Designing a minibinder against a Bacteroidota protein

A phenylalanine stood out at the binding site of the target, a predicted transcriptional regulator from Bacteroidota. Its ring lay on a helix beside nonpolar neighbors, where it met side chains from the first and second helices of a 68-residue minibinder. All structures and changes in binding described here were predicted by computation, and none was measured.

Target sequence: MSKSPLPKPTESELEILQVLWRQGPATVRAVNDELSRKRDIGYTTTLKLLQLMLDKGLVLRDDDSRTHVYRAAVREEETQGVLLDRFVEAAFGGSAMKLVMQALGNRRTSKEELQQIRTLLNDMENQKVDTTKDATDELA

Starting binder sequence: SSSEEEEAAALEFKEEIARKGIELGMSETEIEMVLQGLARRMGRNKAFAKIFTDPDEVRKMIREIKSQ

Modelled complex:
């Protein structure tokens, strides 16, 4: 699986990916049944969305059975990270510190709240450097 | 000893993120995933992670903000 330079998923595409991440590989009918719990959407629309997502590389299709089974081609954690990075860029000019200052500026800060902020800052710095995966390879 | 304060702080921060996402025109699903990404990065705090990852609460909060 390649890392994301993939197009940003649309709202409907994200909904489908959430179904596949939570429930695993699924047919069009299974995906449509789950989406229909939340909103009015037809089988044909879900089929078209899955076909577009296959073309974009967001899902894979397993053709070994009598029905096509789709699975997510992108990882949930990576998609969440890309969306968070875009949010920080759009909202705060890419500054994790500005995100934190927005949260602090409205209230008094506790010791536990400061710890939460330190954790957030450390995780955002580590993501930009991409050190978690490669560091273990070098040490091991 | 300050678990209730941590939950209150996490809820306020969650609401600020959601408000900012709405201001930027982000969909409910995009905002939910941003909050999940934050919770993942802050995973050592159980109260924070729980508050940020309940999808029913996130969707309720977004709808309430939009109705203001």
């Amino acid at each position: 699986m390649s890392k994301s330079p993939l197009p940003k998923p649309t709202e409907s595409e994200l909904e489908i990916l959430q179904v596949l991440w939570r429930q695993g590989p699924a047919t069009v009918r299974a995906v449509n049944d789950e989406l229909s719990r939340k909103r009015d959407i037809g089988y044909t629309t879900t089929l078209k969305l899955l076909q577009l997502m296959l073309d974009k590389g967001l899902v894979l299709r397993d053709d070994d059975s009598r029905t096509h089974v789709y699975r997510a081609a992108v990882r949930e954690e990576e998609t969440q990270g890309v969306l968070l990075d875009r949010f920080v860029e759009a909202a705060f000019g890419g500054s994790a510190m500005k995100l934190v200052m927005q949260a602090l500026g409205n209230r008094r800060t506790s010791k536990e709240e400061l710890q939460q902020i330190r954790t957030l800052l450390n995780d955002m710095e580590n993501q930009k450097v991409d050190t978690t995966k490669d560091a273990t390879d070098e040490l091991a | 000893s300050s678990s209730e304060e941590e939950e209150a702080a996490a809820l306020e921060f969650k609401e600020e993120i959601a408000r900012k996402g709405i201001e930027l025109g982000m969909s409910e699903t995009e905002i939910e995933m941003v909050l999940q990404g934050l919770a993942r990065r802050m995973g050592r705090n159980k109260a924070f992670a729980k508050i940020f990852t309940d999808p029913d609460e996130v969707r309720k909060m977004i709808r309430e903000i939009k109705s203001q």

In each round, a script made one or more swaps in the current lead, the best design so far.

Round 1 changed binder Arg40 to His and Arg41 to Phe, both on helix 2. Arg40 had rested against target Glu77 and hydrogen-bonded to Gln80, while Arg41 had touched target Leu84 and Asp123 and hydrogen-bonded to Gln127. Computed binding went down, and no reliable pose emerged. The rings may have lacked the reach and polar bonding of arginine.

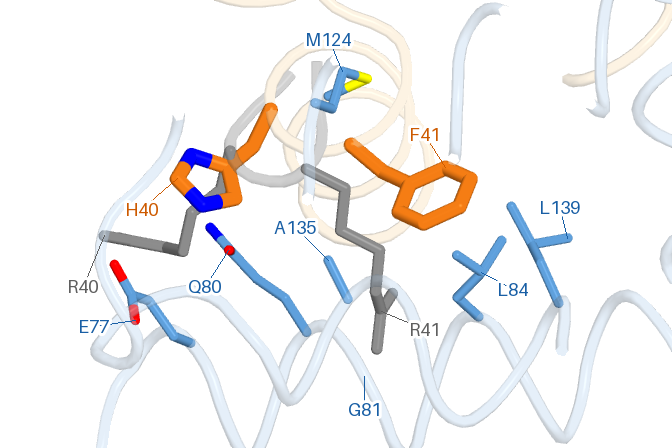
Arg40 to His and Arg41 to Phe near target Glu77, Gln80 and Leu84, with old side chains gray, new ones orange and target residues blue. These views use one predicted model apiece and draw its polar contacts as dashes; only those that persist from model to model count as bonds in the text.

Round 2 paired Met33 to Gln with Arg40 to Ile. On helix 2, Met33 had nestled among target Leu14, Trp21, Thr79, Gln80 and Leu83, with Arg40 beside Glu77 and Gln80. The variant underperformed in silico and could not be placed with confidence. A polar amide may have suited the largely nonpolar pocket poorly, although either swap could have been responsible.

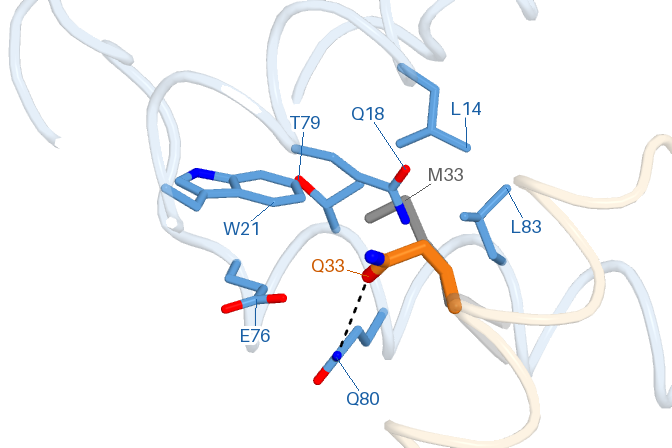
Met33 to Gln among target Leu14, Trp21, Thr79 and Leu83.

In round 3, Glu30 to Tyr accompanied Arg40 to Asp. Glu30, on helix 2, had formed a salt bridge with target Lys8 and touched Leu14, while Arg40 adjoined Glu77. Predicted affinity was lower, and the pose was uncertain. Removing a charge pair and putting an acid near target Glu77 were both plausible costs.

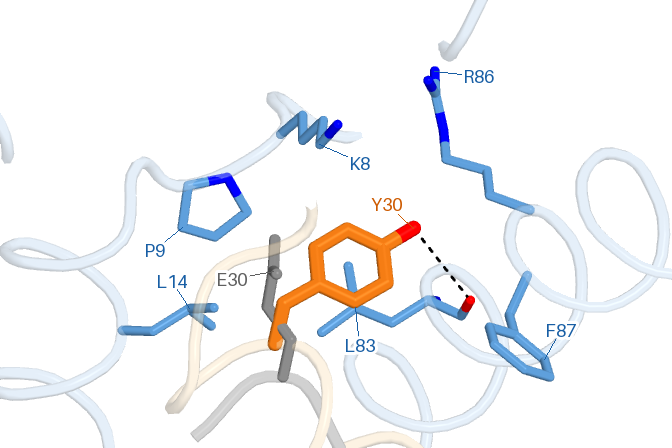
Glu30 to Tyr near target Lys8, Leu14 and Leu83.

Round 4 combined Gly21 to Pro, where helix 1 grazed target Phe87, with Arg41 to Gln, beside target Leu84, Asp123 and Gln127. Computed binding fell sharply, leaving no dependable pose. Proline lacks a backbone amide hydrogen and may have distorted the helix, but its effect was not isolated.

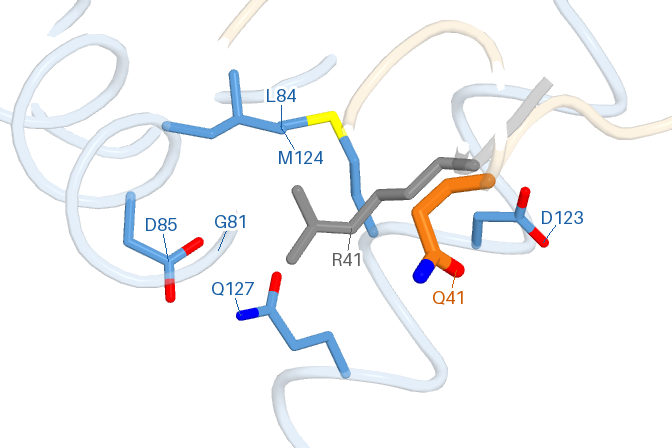
Arg41 to Gln, overlaid on the earlier pose, near target Leu84, Asp123 and Gln127.

Round 5 changed Val34 to Ala, at a helix 2 position touching target Leu83, Leu84 and Phe87. The swap was expected to hurt. The binder shifted and its Glu30 reached target Leu83, but alanine retained only the Leu83 contact. The smaller side chain probably left this nonpolar patch underfilled.

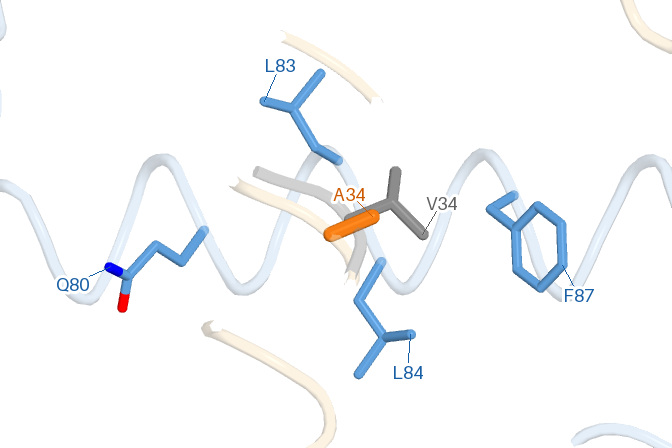
Val34 to Ala facing target Leu83, Leu84 and Phe87.

Round 6 repeated Val34 to Ala at that patch and added Phe48 to Met, at a loop position that only brushed target Gln116. The pair underperformed the current lead in silico. Without a trustworthy pose, the contacts could not show what methionine contributed.

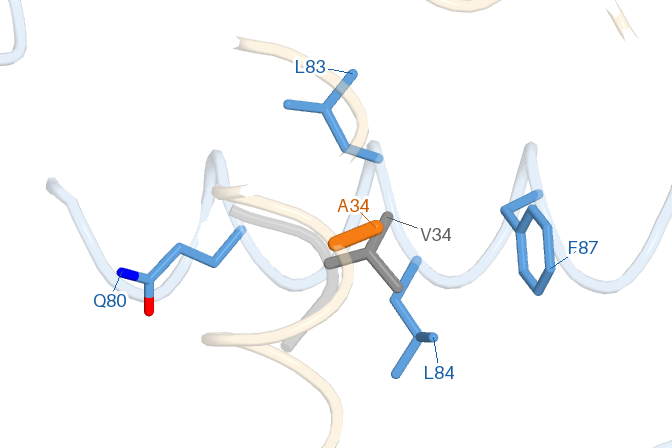
Val34 to Ala in the paired variant, with target Gln80, Leu83, Leu84 and Phe87.

Round 7 tested Asn45 to Thr in the same loop, again in marginal contact with target Gln116. Predicted affinity was essentially unchanged, so the starting design remained the current lead. Threonine found no lasting partner, suggesting that the position contributed little. Elsewhere, binder Lys20 reached target Phe92, and binder Glu30 lost its salt bridge.

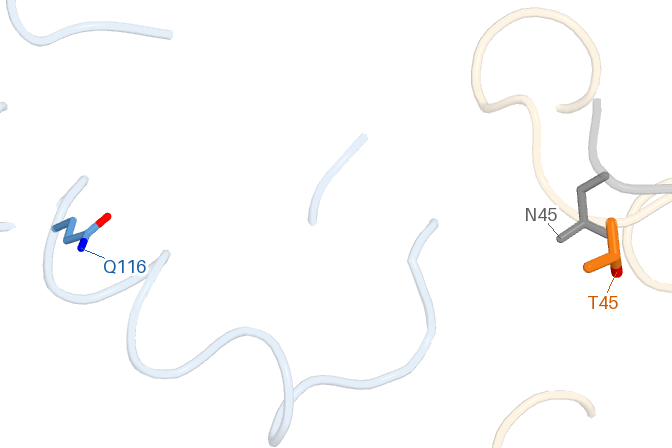
Asn45 to Thr beside target Gln116.

Round 8 changed Ala47 to Leu, at a loop position with no persistent target contact. Computed binding went up, and the variant became the current lead. In a shifted pose, leucine lay against target Leu104, Glu113 and Ile117. Binder Phe48 also reached Leu104, and binder Ile17 and Lys20 met target Phe92. The added nonpolar contact apparently outweighed the loss of binder Glu30's salt bridge and of the hydrogen bond from binder Glu16 to target Gln102.

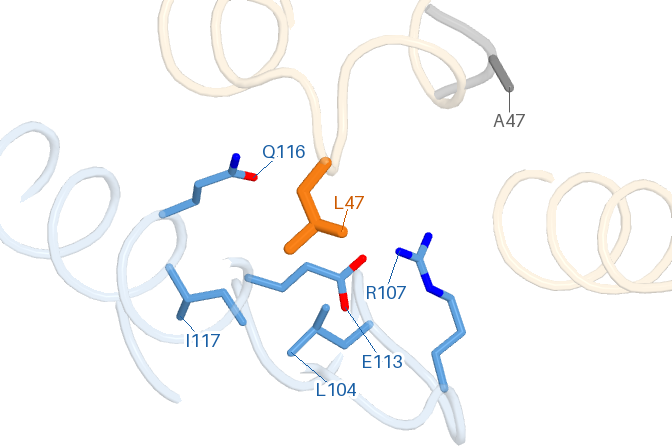
Ala47 to Leu near target Leu104, Glu113 and Ile117, with the old binder overlaid on the new pose.

Round 9 combined Glu16 to Val on helix 1 with Lys50 to Arg on helix 3. Glu16 had leaned on target Gln102, whereas Lys50 had no regular partner. The pair was predicted to boost binding, and both swaps were kept. Val16 still touched Gln102 and Arg50 remained unengaged, so the contacts did not explain the gain. Valine may have been easier to shield from water than a charged glutamate, but neither swap was tested alone.

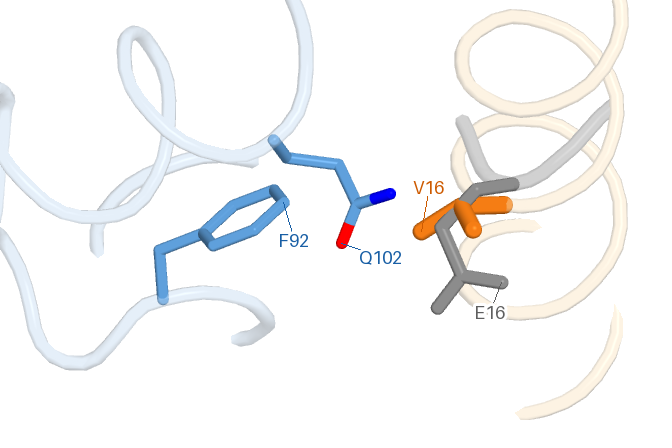
Glu16 to Val near target Phe92 and Gln102.

Round 10 tried Phe48 to Met by itself. By then, this loop residue lay against target Val100, Ala103, Leu104 and Leu120. Predicted affinity was far lower. Methionine kept only Leu104, and the pose moved, taking binder Phe13 off target Leu99 and onto Val100 and Leu104. A broad, rigid ring probably filled this space better than a flexible chain.

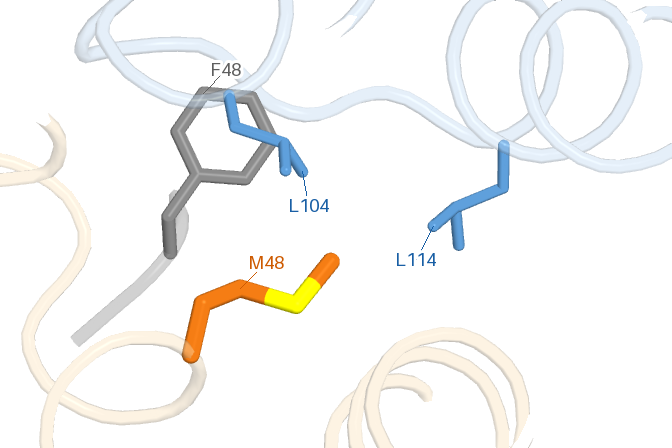
Phe48 to Met near target Leu104 and Leu114, with the old binder overlaid on the new pose.

Round 11 changed Val34 to Phe, opposite target Leu83, Leu84 and Phe87. Computed binding dropped steeply, and the binder had no well-defined placement. Together with the alanine result, this suggested a snug space that valine filled and phenylalanine overcrowded.

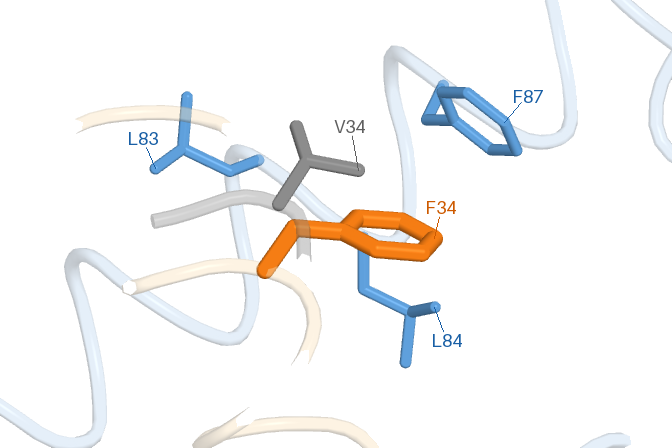
Val34 to Phe with target Leu83, Leu84 and Phe87.

In round 12, Ala9 to Lys altered a helix 1 contact with target Arg107. The swap was predicted to diminish binding greatly. Lysine nevertheless formed a salt bridge with target Glu113 and a hydrogen bond to the Arg108 backbone. Meanwhile, binder Glu6, Phe13 and Ile17 lost target Arg107, Gln102 and Phe92, respectively. Accommodating the long side chain may have cost more along the helix than the new bonds returned.

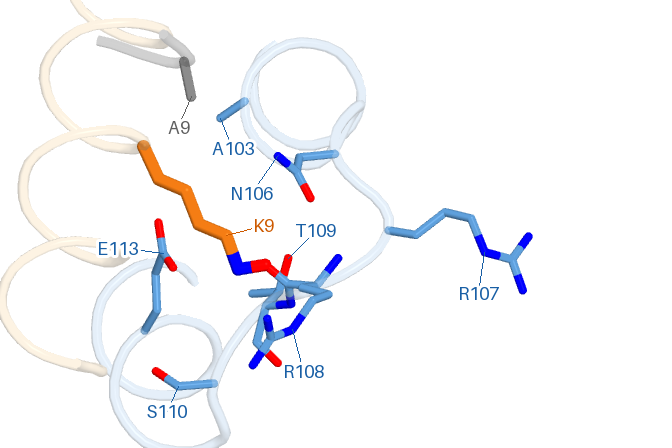
Ala9 to Lys near target Arg107, Arg108 and Glu113.

Round 13 joined Thr29 to Tyr with Met33 to Lys on helix 2. Thr29 had hydrogen-bonded to target Glu11 and touched Leu14, while Met33 occupied the Trp21 pocket. The variant underperformed by a wide margin in silico. Tyrosine met target Leu14 and Glu15, and lysine bonded with target Gln18 and Glu76, but the pose shifted and binder Ser27 lost its hydrogen bond to Glu11. Placing a charge among nonpolar residues was a possible cause, as was the bulk of tyrosine.

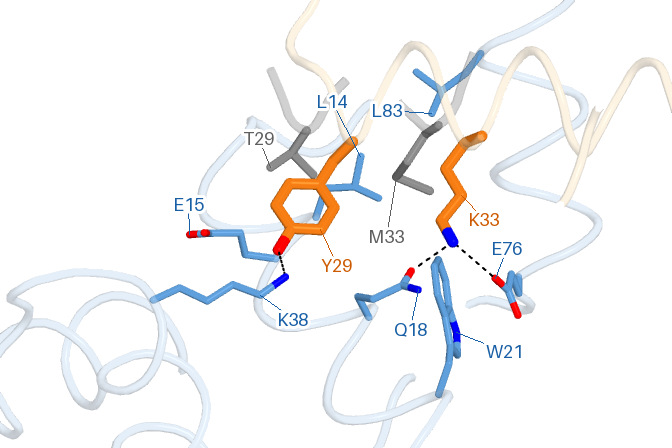
Thr29 to Tyr and Met33 to Lys near target Leu14, Glu15, Gln18, Trp21 and Glu76.

Round 14 changed Ile17 to Met, where helix 1 met target Phe87 and Phe92. Predicted affinity was lower. Methionine kept both rings and reached target Met97, but the binder moved and lost contacts with target Leu99, Gln102 and Arg107. The compact, branched isoleucine may have seated the helix better.

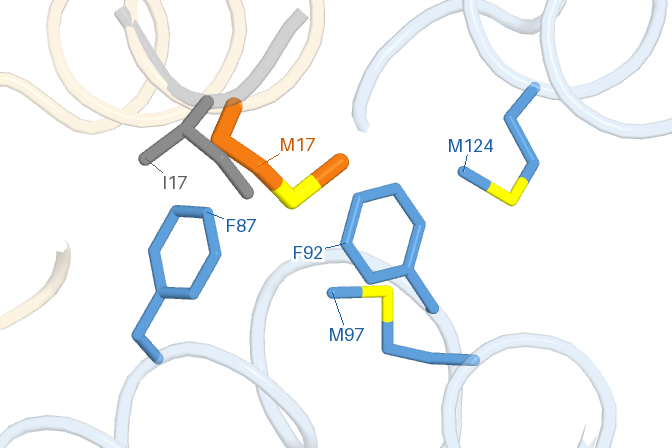
Ile17 to Met near target Phe87, Phe92 and Met97, with the old binder overlaid on the new pose.

Round 15 paired Gly21 to Leu, at the edge of target Phe87, with Arg40 to Tyr, beside target Glu77 and Gln80. Computed binding went down markedly, and the pose was unresolved. Crowding at position 21, loss of arginine's polar contacts, or both could have accounted for it.

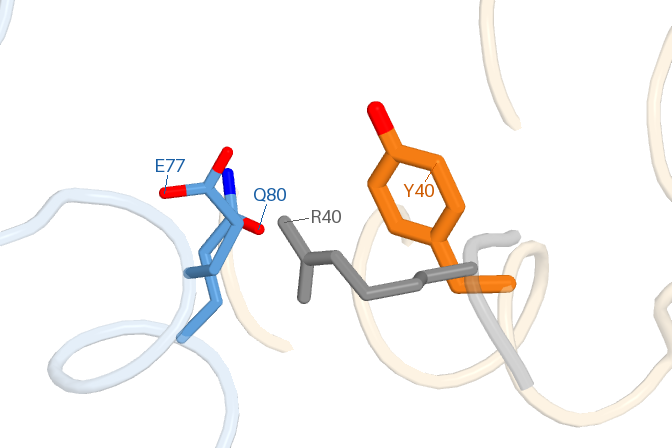
Arg40 to Tyr, overlaid on the earlier pose, beside target Glu77 and Gln80.

Round 16 tested Lys20 to Tyr on helix 1, where lysine had stretched across target Phe87, Ala91 and Phe92. The swap was expected to hurt considerably. Tyrosine touched the same residues, but the pose changed, separating binder Phe13 and Val16 from target Gln102 and binder Glu6 from target Arg107. Lysine's slender chain probably fitted where a stiff ring displaced the helix.

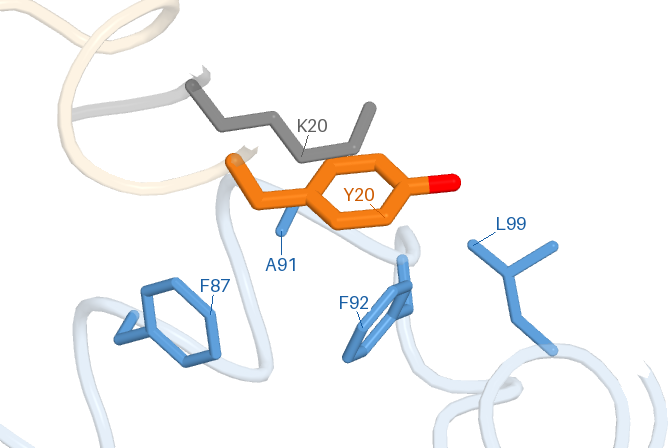
Lys20 to Tyr against target Phe87, Ala91 and Phe92.

Round 17 combined Gly21 to Ala with Thr29 to Leu. Gly21 had skimmed target Phe87, and Thr29 had engaged target Glu11 and Leu14. The variant outperformed the current lead in silico and replaced it. Leucine gave up the Glu11 hydrogen bond but spread across target Leu14, Glu15 and Gln18, while alanine still only grazed Phe87. Binder Lys20, Leu24 and Glu30 each lost some contact. Broader packing by leucine and alanine's preference for helices could both have helped.

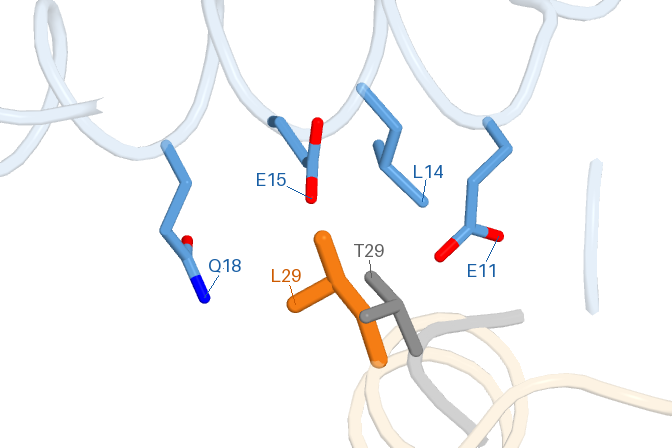
Thr29 to Leu near target Glu11, Leu14, Glu15 and Gln18.

Round 18 changed Met42 to Ile on helix 2, where methionine had reached target Leu99, Val100 and Leu120. Predicted affinity was much lower. The binder shifted, and isoleucine touched only target Leu104. A side chain that branches close to the backbone probably could not match methionine's reach.

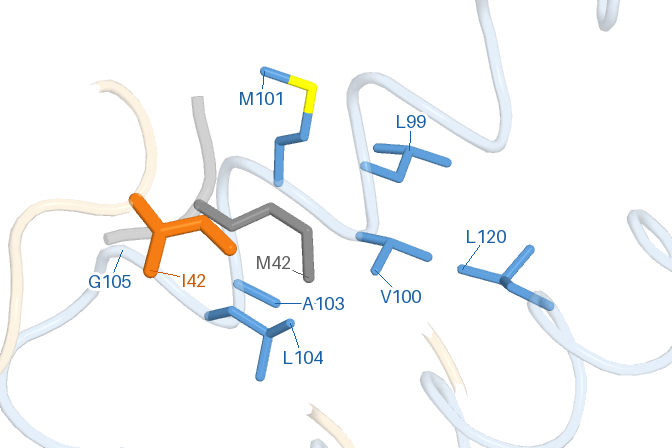
Met42 to Ile near target Leu99, Val100, Leu104 and Leu120.

The best design overall came from round 17 and carried Glu16 to Val, Gly21 to Ala, Thr29 to Leu, Ala47 to Leu and Lys50 to Arg. Its predicted affinity was far higher than that of the starting design, and its interface was modelled with confidence.

Final binder sequence: SSSEEEEAAALEFKEVIARKAIELGMSELEIEMVLQGLARRMGRNKLFARIFTDPDEVRKMIREIKSQ

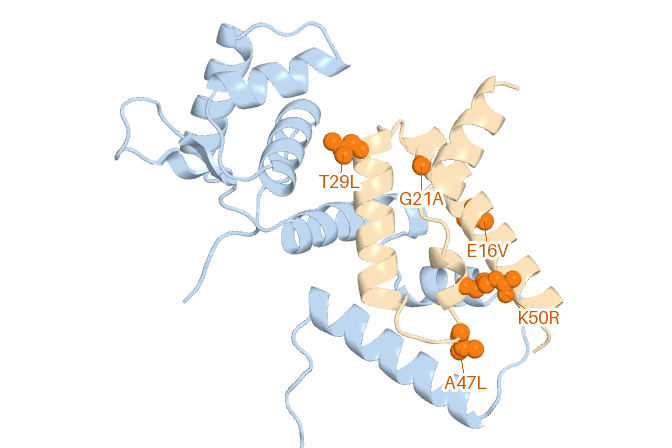
The final complex, with the target pale blue, the binder pale orange and side chains that differ from the start as orange spheres.

The predictions favored closely fitted nonpolar packing. Around target Phe87, that meant a branched Ile17, a flexible Lys20 and a medium-sized Val34 on the binder, with a small residue at position 21. The target surface formed by Leu99, Val100, Leu104, Ile117 and Leu120 was best served by the binder's long Met42, aromatic Phe48 and aliphatic Leu47, the only swap to raise computed binding when made alone. Near target Leu14 and Trp21, the favored design placed Leu29 and Met33. It also retained the charged Glu30, Arg40 and Arg41 opposite target Lys8, Glu77 and Asp85, respectively. Evidence for these last five binder positions, and for position 21, came only from paired swaps.

The predictions argued against rings at binder positions 20 and 34, alanine at 34, a long charged chain at 9, and changes of shape at 17, 42 and 48. Less certainly, they disfavored polar residues at 33, proline or bulk at 21, and removal of the arginines at 40 and 41. New salt bridges or hydrogen bonds were not enough to raise predicted affinity when packing elsewhere was lost.